Researcher: How does an antibody grip a helical surface where exposed aromatic rings lie among charged side chains? That is the problem at this site on a predicted Fe-Mo cluster-binding protein of the NifX family, from Halodesulfovibrio.

The target sequence is: MKIAVAARKRNDDYIVEPVFGRADMFVLVEQEGDQRVIQVNPYRDDPEAAGRKVAQWLIKEGVTAVLCGDVGAKTRFYLSEGGVFSGIGYDGTVDEALQRYFAS

The starting antibody Fv is: VH: QVQLVQSGAEVKKPGSSVKVSCKASGGTFTDYHISWVRQAPGQGLEYLGEVNPHSGNTNYNKKFKGRVTITADKSTSTAYMELSSLRSEDTAVYYCARRSIFALEGGASDFYWGQGTMVTVSS VL: DVVMTQSPLSLPVTLGQPASISCRSSQSRFADFLKLILNWFQQRPGQSPRRLIYKGSNRDSGVPDRFSGSGSGTDFTLKISRVEAEDVGVYYCMQLLARTLTFGQGTKLEIK

The predicted pose of the binder on its target:
Amino acid sequence: MKIAVAARKRNDDYIVEPVFGRADMFVLVEQEGDQRVIQVNPYRDDPEAAGRKVAQWLIKEGVTAVLCGDVGAKTRFYLSEGGVFSGIGYDGTVDEALQRYFAS
Amino acid sequence: QVQLVQSGAEVKKPGSSVKVSCKASGGTFTDYHISWVRQAPGQGLEYLGEVNPHSGNTNYNKKFKGRVTITADKSTSTAYMELSSLRSEDTAVYYCARRSIFALEGGASDFYWGQGTMVTVSS
Amino acid sequence: DVVMTQSPLSLPVTLGQPASISCRSSQSRFADFLKLILNWFQQRPGQSPRRLIYKGSNRDSGVPDRFSGSGSGTDFTLKISRVEAEDVGVYYCMQLLARTLTFGQGTKLEIK
């Protein structure tokens, strides 16, 4: 199970991003909280297709869920086609988002 | 040129298992999903499951819950489908197919089928 | 569970005449996008399936232009403008969603 949290760095914390394709980075969690990889979003500045390209990238990496403030309807469809759950309405720190996700 | 070559026909007893191989050539093996679809005599196409060779992640049709195992070997560019606890209704041609990981952005010539493997389950 | 429903299931056609096959998805979510994951396959007698149409209306490589796909929402159509002898076989629509390939029942096209 691999969870991707759309994130930006704020002071000493990683904060959930409100917009999926434009996130500064993704925090990839391969097990519940123990291993994390931070990857800069290579598509955040793509003028036309950031959400689509991020979705493609995460699907190829074997991600099974994304957590974000919002994901556009077409991008949610792309993620759904690739078998990726779109967790929408997340905010706060990445740790808080992960705690909420695993508690549900 | 993309090619999917499957292992040969099998005759099996009820209760046994079968493992079908699918060797892919052409293109990069880890850039595509390998899907498995079967067709009973005179019947339609039925999805069994698939594997993402890059991540090892699988997806299974719940109808075959616990009886199907799909794997991929990157070093030989070969996928495998194993069906256990065979019954007579499992008699079918089993196909592998290669598809784009992100089919929405796929294009022409990105979906290919193997030649099929006949599996006969008889007493 | 998504069901793809084809009509007709048996389609006898005179050589040179048009043929039309309908496919409907039971998927109510994402209706505006379903065309993007809608595929048509042809299976000639004794052969593996072959993709004809992807994304609802795009012909795959090497597919004659007498084949066309159309549709929107949950309703899709495959048309053959003039049926030829080599078109005999079974035609399947397929929707790829949530990593699952969901096929219609198939339409058997025969020359009468």

Modeller: The structures and every effect on binding come from computational prediction, not measurement. Binder residues carry HC or LC for heavy or light chain, numbered sequentially along each; unlabelled residues are the target's. Initially, the light chain gathers around F77, while the heavy chain reaches Y78 and the helix bearing K60.

Researcher: What does HC H33F, in CDR-H1, do?

Modeller: Predicted affinity increases greatly. The histidine has no lasting contact, whereas phenylalanine rests against I59. A large nonpolar ring probably suits that aliphatic side chain better. The change is kept.

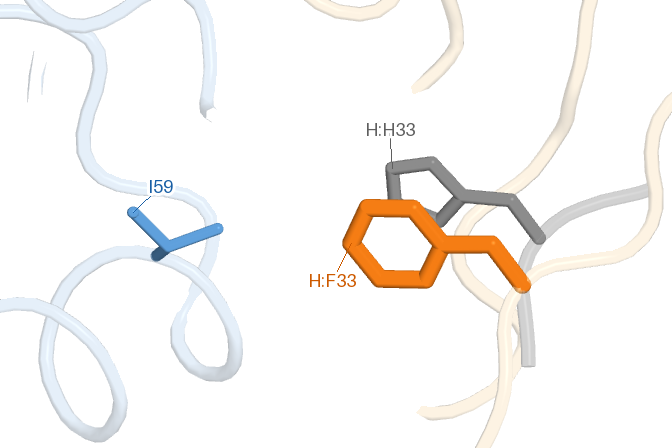
HC H33F beside target I59, with the old side chain gray, the new one orange and target residues blue. The close-ups each come from a single predicted structure, whose polar contacts are dashed; the text goes by what most predictions agree on, which may be fewer bonds.

Researcher: And LC F33W, in CDR-L1?

Modeller: It is predicted to boost binding, and it is carried forward too. Both rings lie against A73, K74 and F77, so the larger indole may simply cover the same patch more fully.

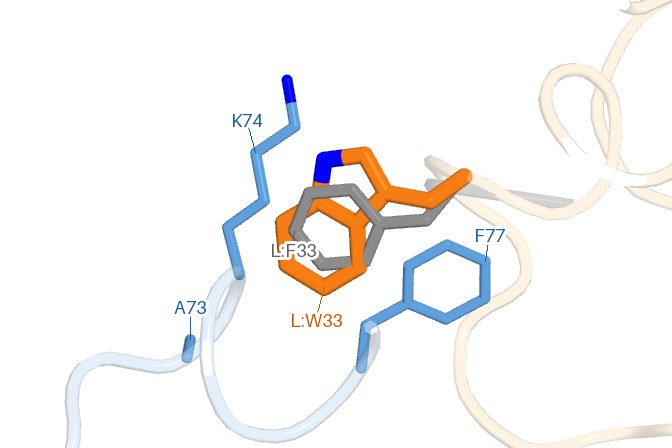
LC F33W with target A73, K74 and F77.

Researcher: What about HC E105S/LC F30L, in CDR-H3 and CDR-L1?

Modeller: Predicted affinity decreases sharply. In the best design so far, HC E105 grazes R52 and LC F30 sits against F77 and S80. The new design cannot be placed reliably, so its contacts are unknown, and neither change can take the blame alone.

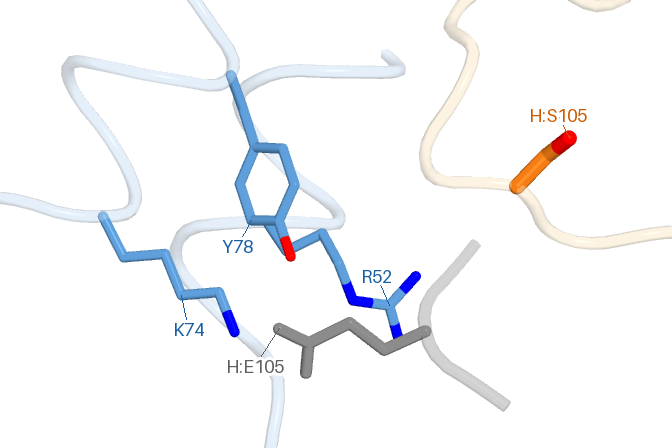
HC E105S laid onto the earlier design's pose, with target R52, K74 and Y78.

Researcher: How does HC F33V/LC L36A fare, in the first CDR of each chain?

Modeller: The pair is predicted to diminish binding greatly. Beforehand, HC F33 only brushes I59, and LC L36 skims K74 and F77. Afterwards, the pose is uncertain. Such light contacts hardly explain the loss, though shrinking both side chains might leave the loops less supported.

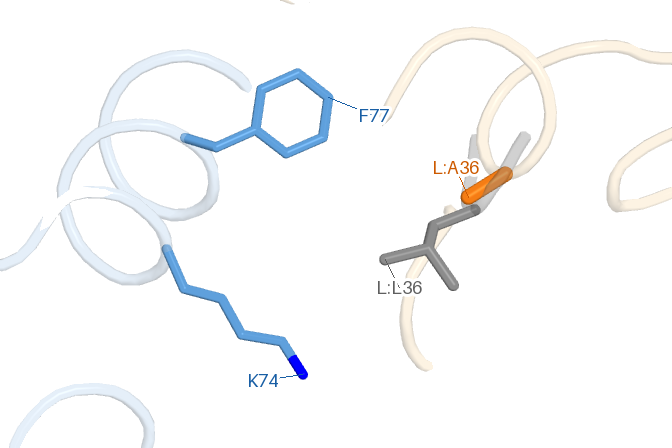
LC L36A with target K74 and F77.

Researcher: What happens with LC F30V on its own?

Modeller: There is a large decrease in predicted affinity. Valine still meets F77 but no longer reaches S80. LC L97 also trades S80 for F77, and HC F102 loses R52 and E81. The ring's reach may help seat the neighbouring loops, so phenylalanine stays.

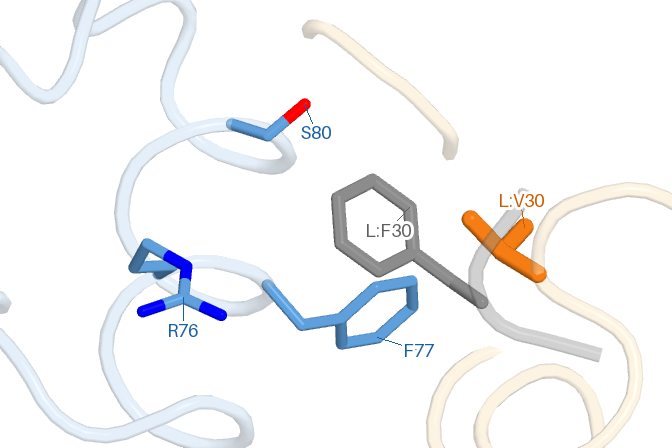
LC F30V with target R76, F77 and S80.

Researcher: And HC N52D/H54D, in CDR-H2?

Modeller: Predicted affinity increases. HC N52 hydrogen-bonds to the backbone of I59 and K60, and HC H54 contacts K60 and E61; the aspartates replacing them both form salt bridges with K60. HC S55 now meets that lysine, and HC N57 bonds to the I59 and K60 backbone.

Surrounding the positive charge with carboxylates seems to outweigh the losses: HC D31 and HC I101 leave K60, and LC I37 leaves E81. The two changes cannot be credited separately, and both join the best design so far.

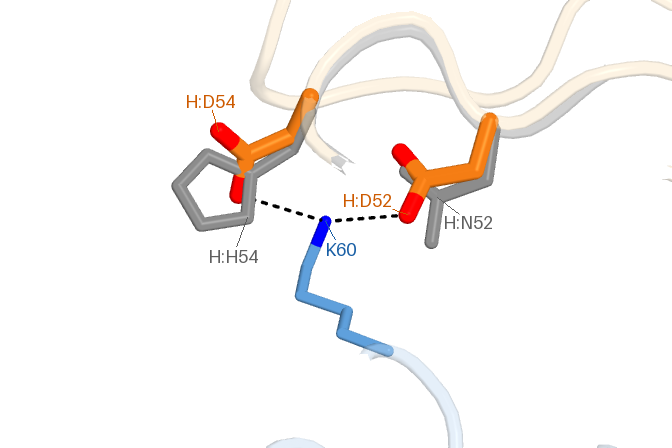
HC N52D/H54D around target K60, with the old binder laid onto the new pose.

Researcher: What does LC L97N do in CDR-L3?

Modeller: It is predicted to diminish binding severely. Leucine lies against F77, S80 and E81, while asparagine merely grazes G83. The pose shifts, bringing HC F33 against I59 and K60 but breaking the backbone bonds made by HC N57. A short polar amide is probably a poor substitute beside F77.

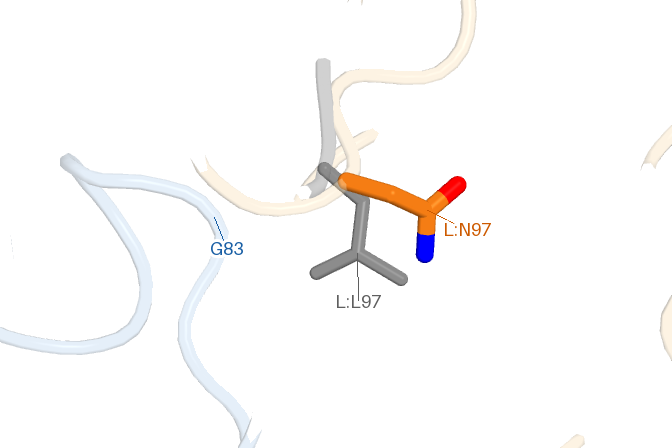
LC L97N near target G83, with the old binder laid onto the new pose.

Researcher: What about HC N57D, in CDR-H2?

Modeller: Predicted affinity decreases steeply. The hydrogen bonds to the I59 and K60 backbone vanish, and aspartate finds no stable partner. Asparagine can donate hydrogen bonds to backbone carbonyls and a carboxylate cannot, which likely matters more here than the nearby lysine's charge.

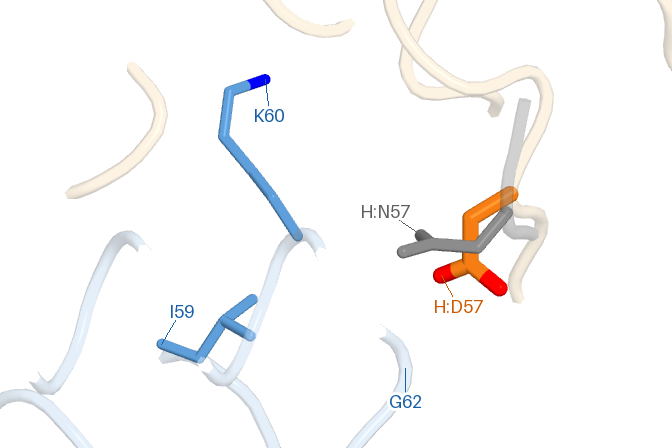
HC N57D with target I59, K60 and G62.

Researcher: How does HC L104F, in CDR-H3, compare?

Modeller: Against the best design so far, predicted affinity decreases greatly. Leucine fits among K74, F77 and Y78, with its backbone hydrogen-bonded to E81. Phenylalanine keeps K74 and Y78 but loses F77 and that bond, although LC I37 regains E81. The ring may be too bulky to settle in the same way.

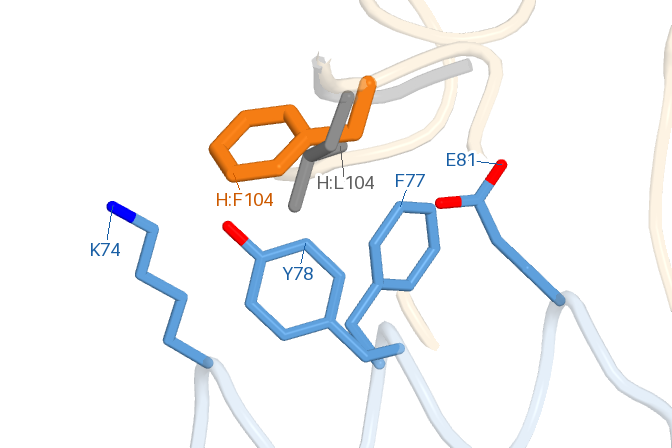
HC L104F with target K74, F77, Y78 and E81.

Researcher: And HC F102L, in the same loop?

Modeller: This change is predicted to diminish binding. Phenylalanine spans R52, A55, Q56 and I59 on one helix and Y78 and E81 on another. Leucine retains only Q56, Y78 and E81, suggesting that it fills the space between them less well.

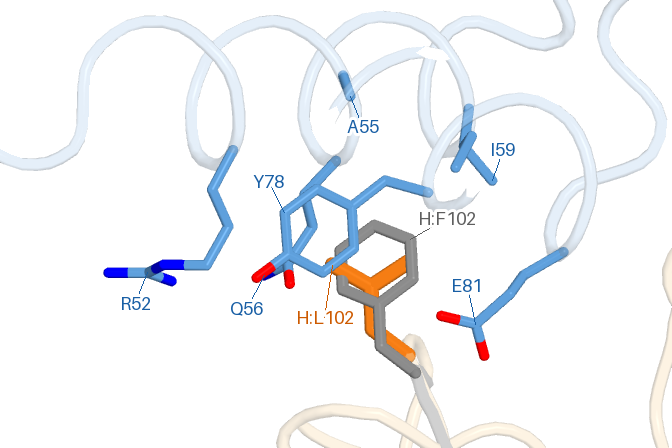
HC F102L with target R52, A55, Q56, I59, Y78 and E81.

Researcher: What follows from HC T30I, in CDR-H1?

Modeller: Predicted affinity is essentially unchanged. Either side chain makes only glancing contact with K60, so polarity probably matters little at this edge. The threonine is retained.

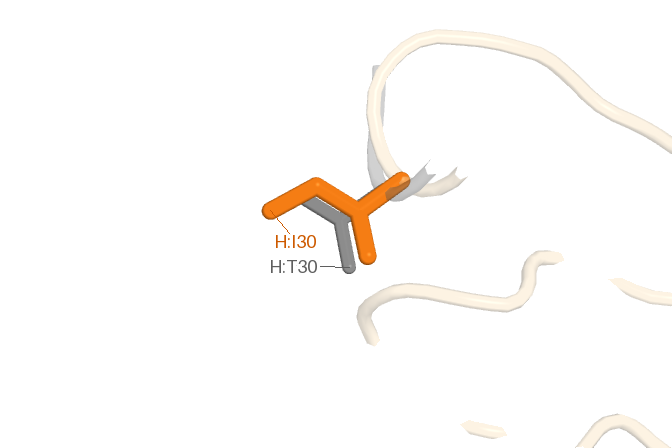
HC T30I, with no target residue close enough to be drawn.

Researcher: What about HC F33V alone?

Modeller: Predicted affinity decreases. In the best design so far, the phenylalanine just brushes K60, and valine has no persistent contact. That small difference explains little; the ring might also help shape the surrounding loops.

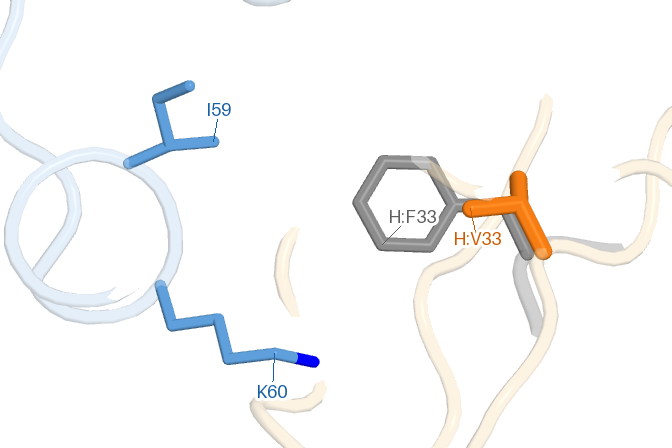
HC F33V with target I59 and K60.

Researcher: How does LC L97Q fare?

Modeller: Glutamine is predicted to diminish binding. It gives up leucine's contact with F77 and only skims S80 and E81, while HC N57 again loses its backbone bonds. The penalty is smaller than with asparagine, perhaps because the longer side chain preserves some reach.

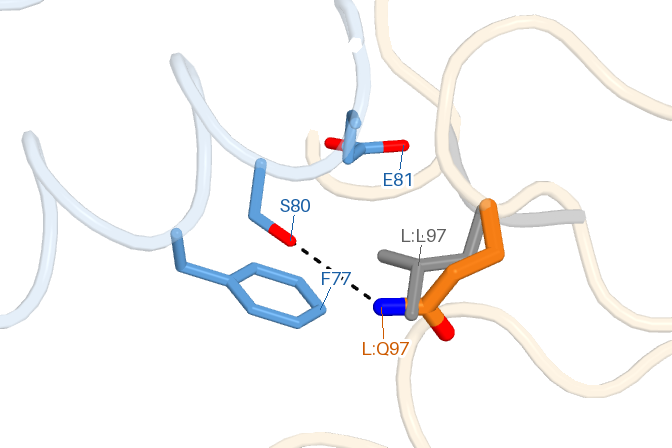
LC L97Q with target F77, S80 and E81.

Researcher: And the combination HC F102Y/LC F30L?

Modeller: A large decrease in predicted affinity results. Originally, HC F102 bridges the helices and LC F30 covers F77 and S80, but no dependable pose emerges for their replacements. The added hydroxyl, the lost ring or both could be responsible. LC F30L appears in both this design and an earlier poorly placed one, but never alone.

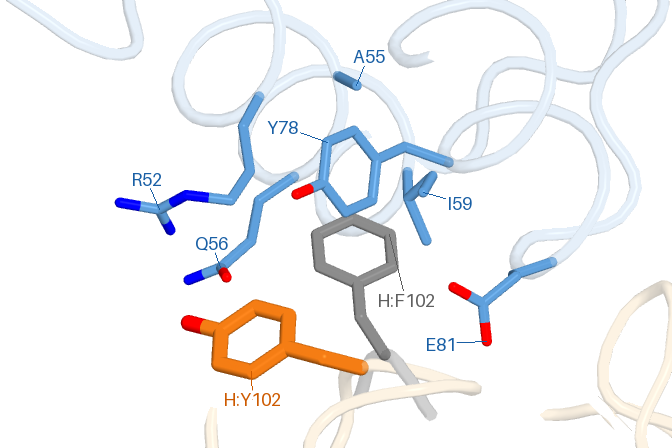
HC F102Y laid onto the earlier design's pose, with target R52, A55, Q56, I59, Y78 and E81.

Researcher: What does HC L104D/LC R99H do, in the third CDR of each chain?

Modeller: Together they are predicted to diminish binding, and the antibody adopts a different pose. Aspartate loses leucine's hold on K74, F77 and Y78, plausibly because a charge suits those rings poorly. LC R99 has a backbone bond with E81 and touches G82; histidine instead meets I59 and G62 and bonds to the backbone of V63 and G82. The effects of the two changes cannot be separated.

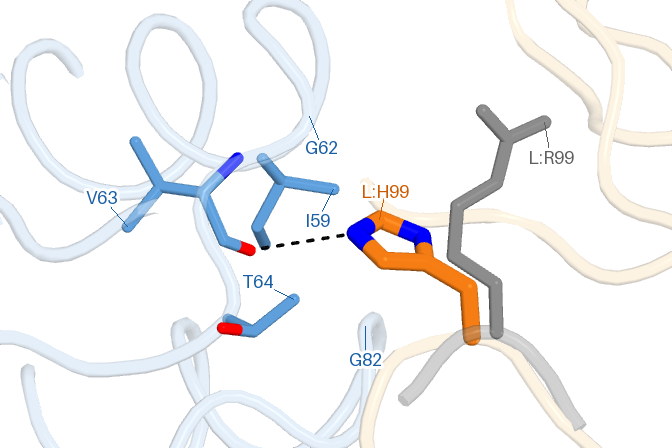
LC R99H with target I59, G62, V63, T64 and G82, the old binder laid onto the new pose.

Researcher: What about LC W33L?

Modeller: Predicted affinity decreases. Leucine keeps F77 but loses the contacts tryptophan makes with A73 and K74. Since tryptophan also outranks phenylalanine here, a broad aromatic face seems to suit this patch.

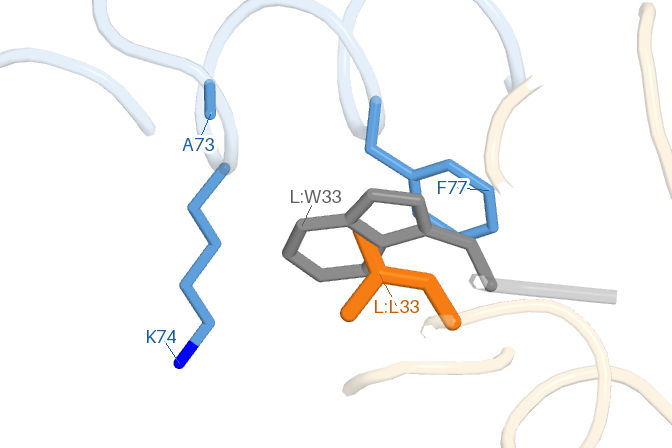
LC W33L with target A73, K74 and F77.

Researcher: Which design comes out best overall?

Modeller: The one carrying HC H33F/N52D/H54D and LC F33W. Its predicted affinity is far higher than the starting design's, and its interface is modelled with confidence.

Its sequence is: VH: QVQLVQSGAEVKKPGSSVKVSCKASGGTFTDYFISWVRQAPGQGLEYLGEVDPDSGNTNYNKKFKGRVTITADKSTSTAYMELSSLRSEDTAVYYCARRSIFALEGGASDFYWGQGTMVTVSS VL: DVVMTQSPLSLPVTLGQPASISCRSSQSRFADWLKLILNWFQQRPGQSPRRLIYKGSNRDSGVPDRFSGSGSGTDFTLKISRVEAEDVGVYYCMQLLARTLTFGQGTKLEIK

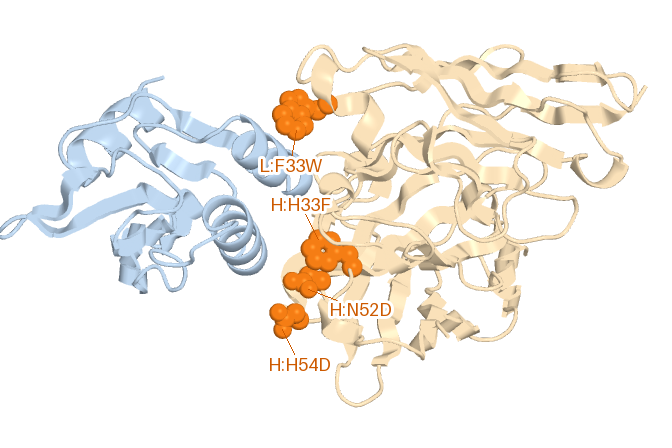
The whole final complex, with the target pale blue, the binder pale orange and side chains that differ from the start as orange spheres.

Researcher: So what does this target want from a binder?

Modeller: The predictions favor nonpolar cover around F77 and Y78, sized to each position: phenylalanine at LC 30, tryptophan at LC 33, and leucines at LC 97 and HC 104. Phenylalanine suits HC 102, between the helices, and also HC 33, despite little direct contact there. Around K60, they favor paired aspartates at HC 52 and HC 54, with asparagine at HC 57 to hydrogen-bond to the target backbone.

They argue against shrinking those aromatic side chains, placing polar amides at LC 97, enlarging HC 104 to phenylalanine, or extending the acidic cluster to HC 57. Charge appears useful where it meets a charged partner, and bulk only where there is room for it.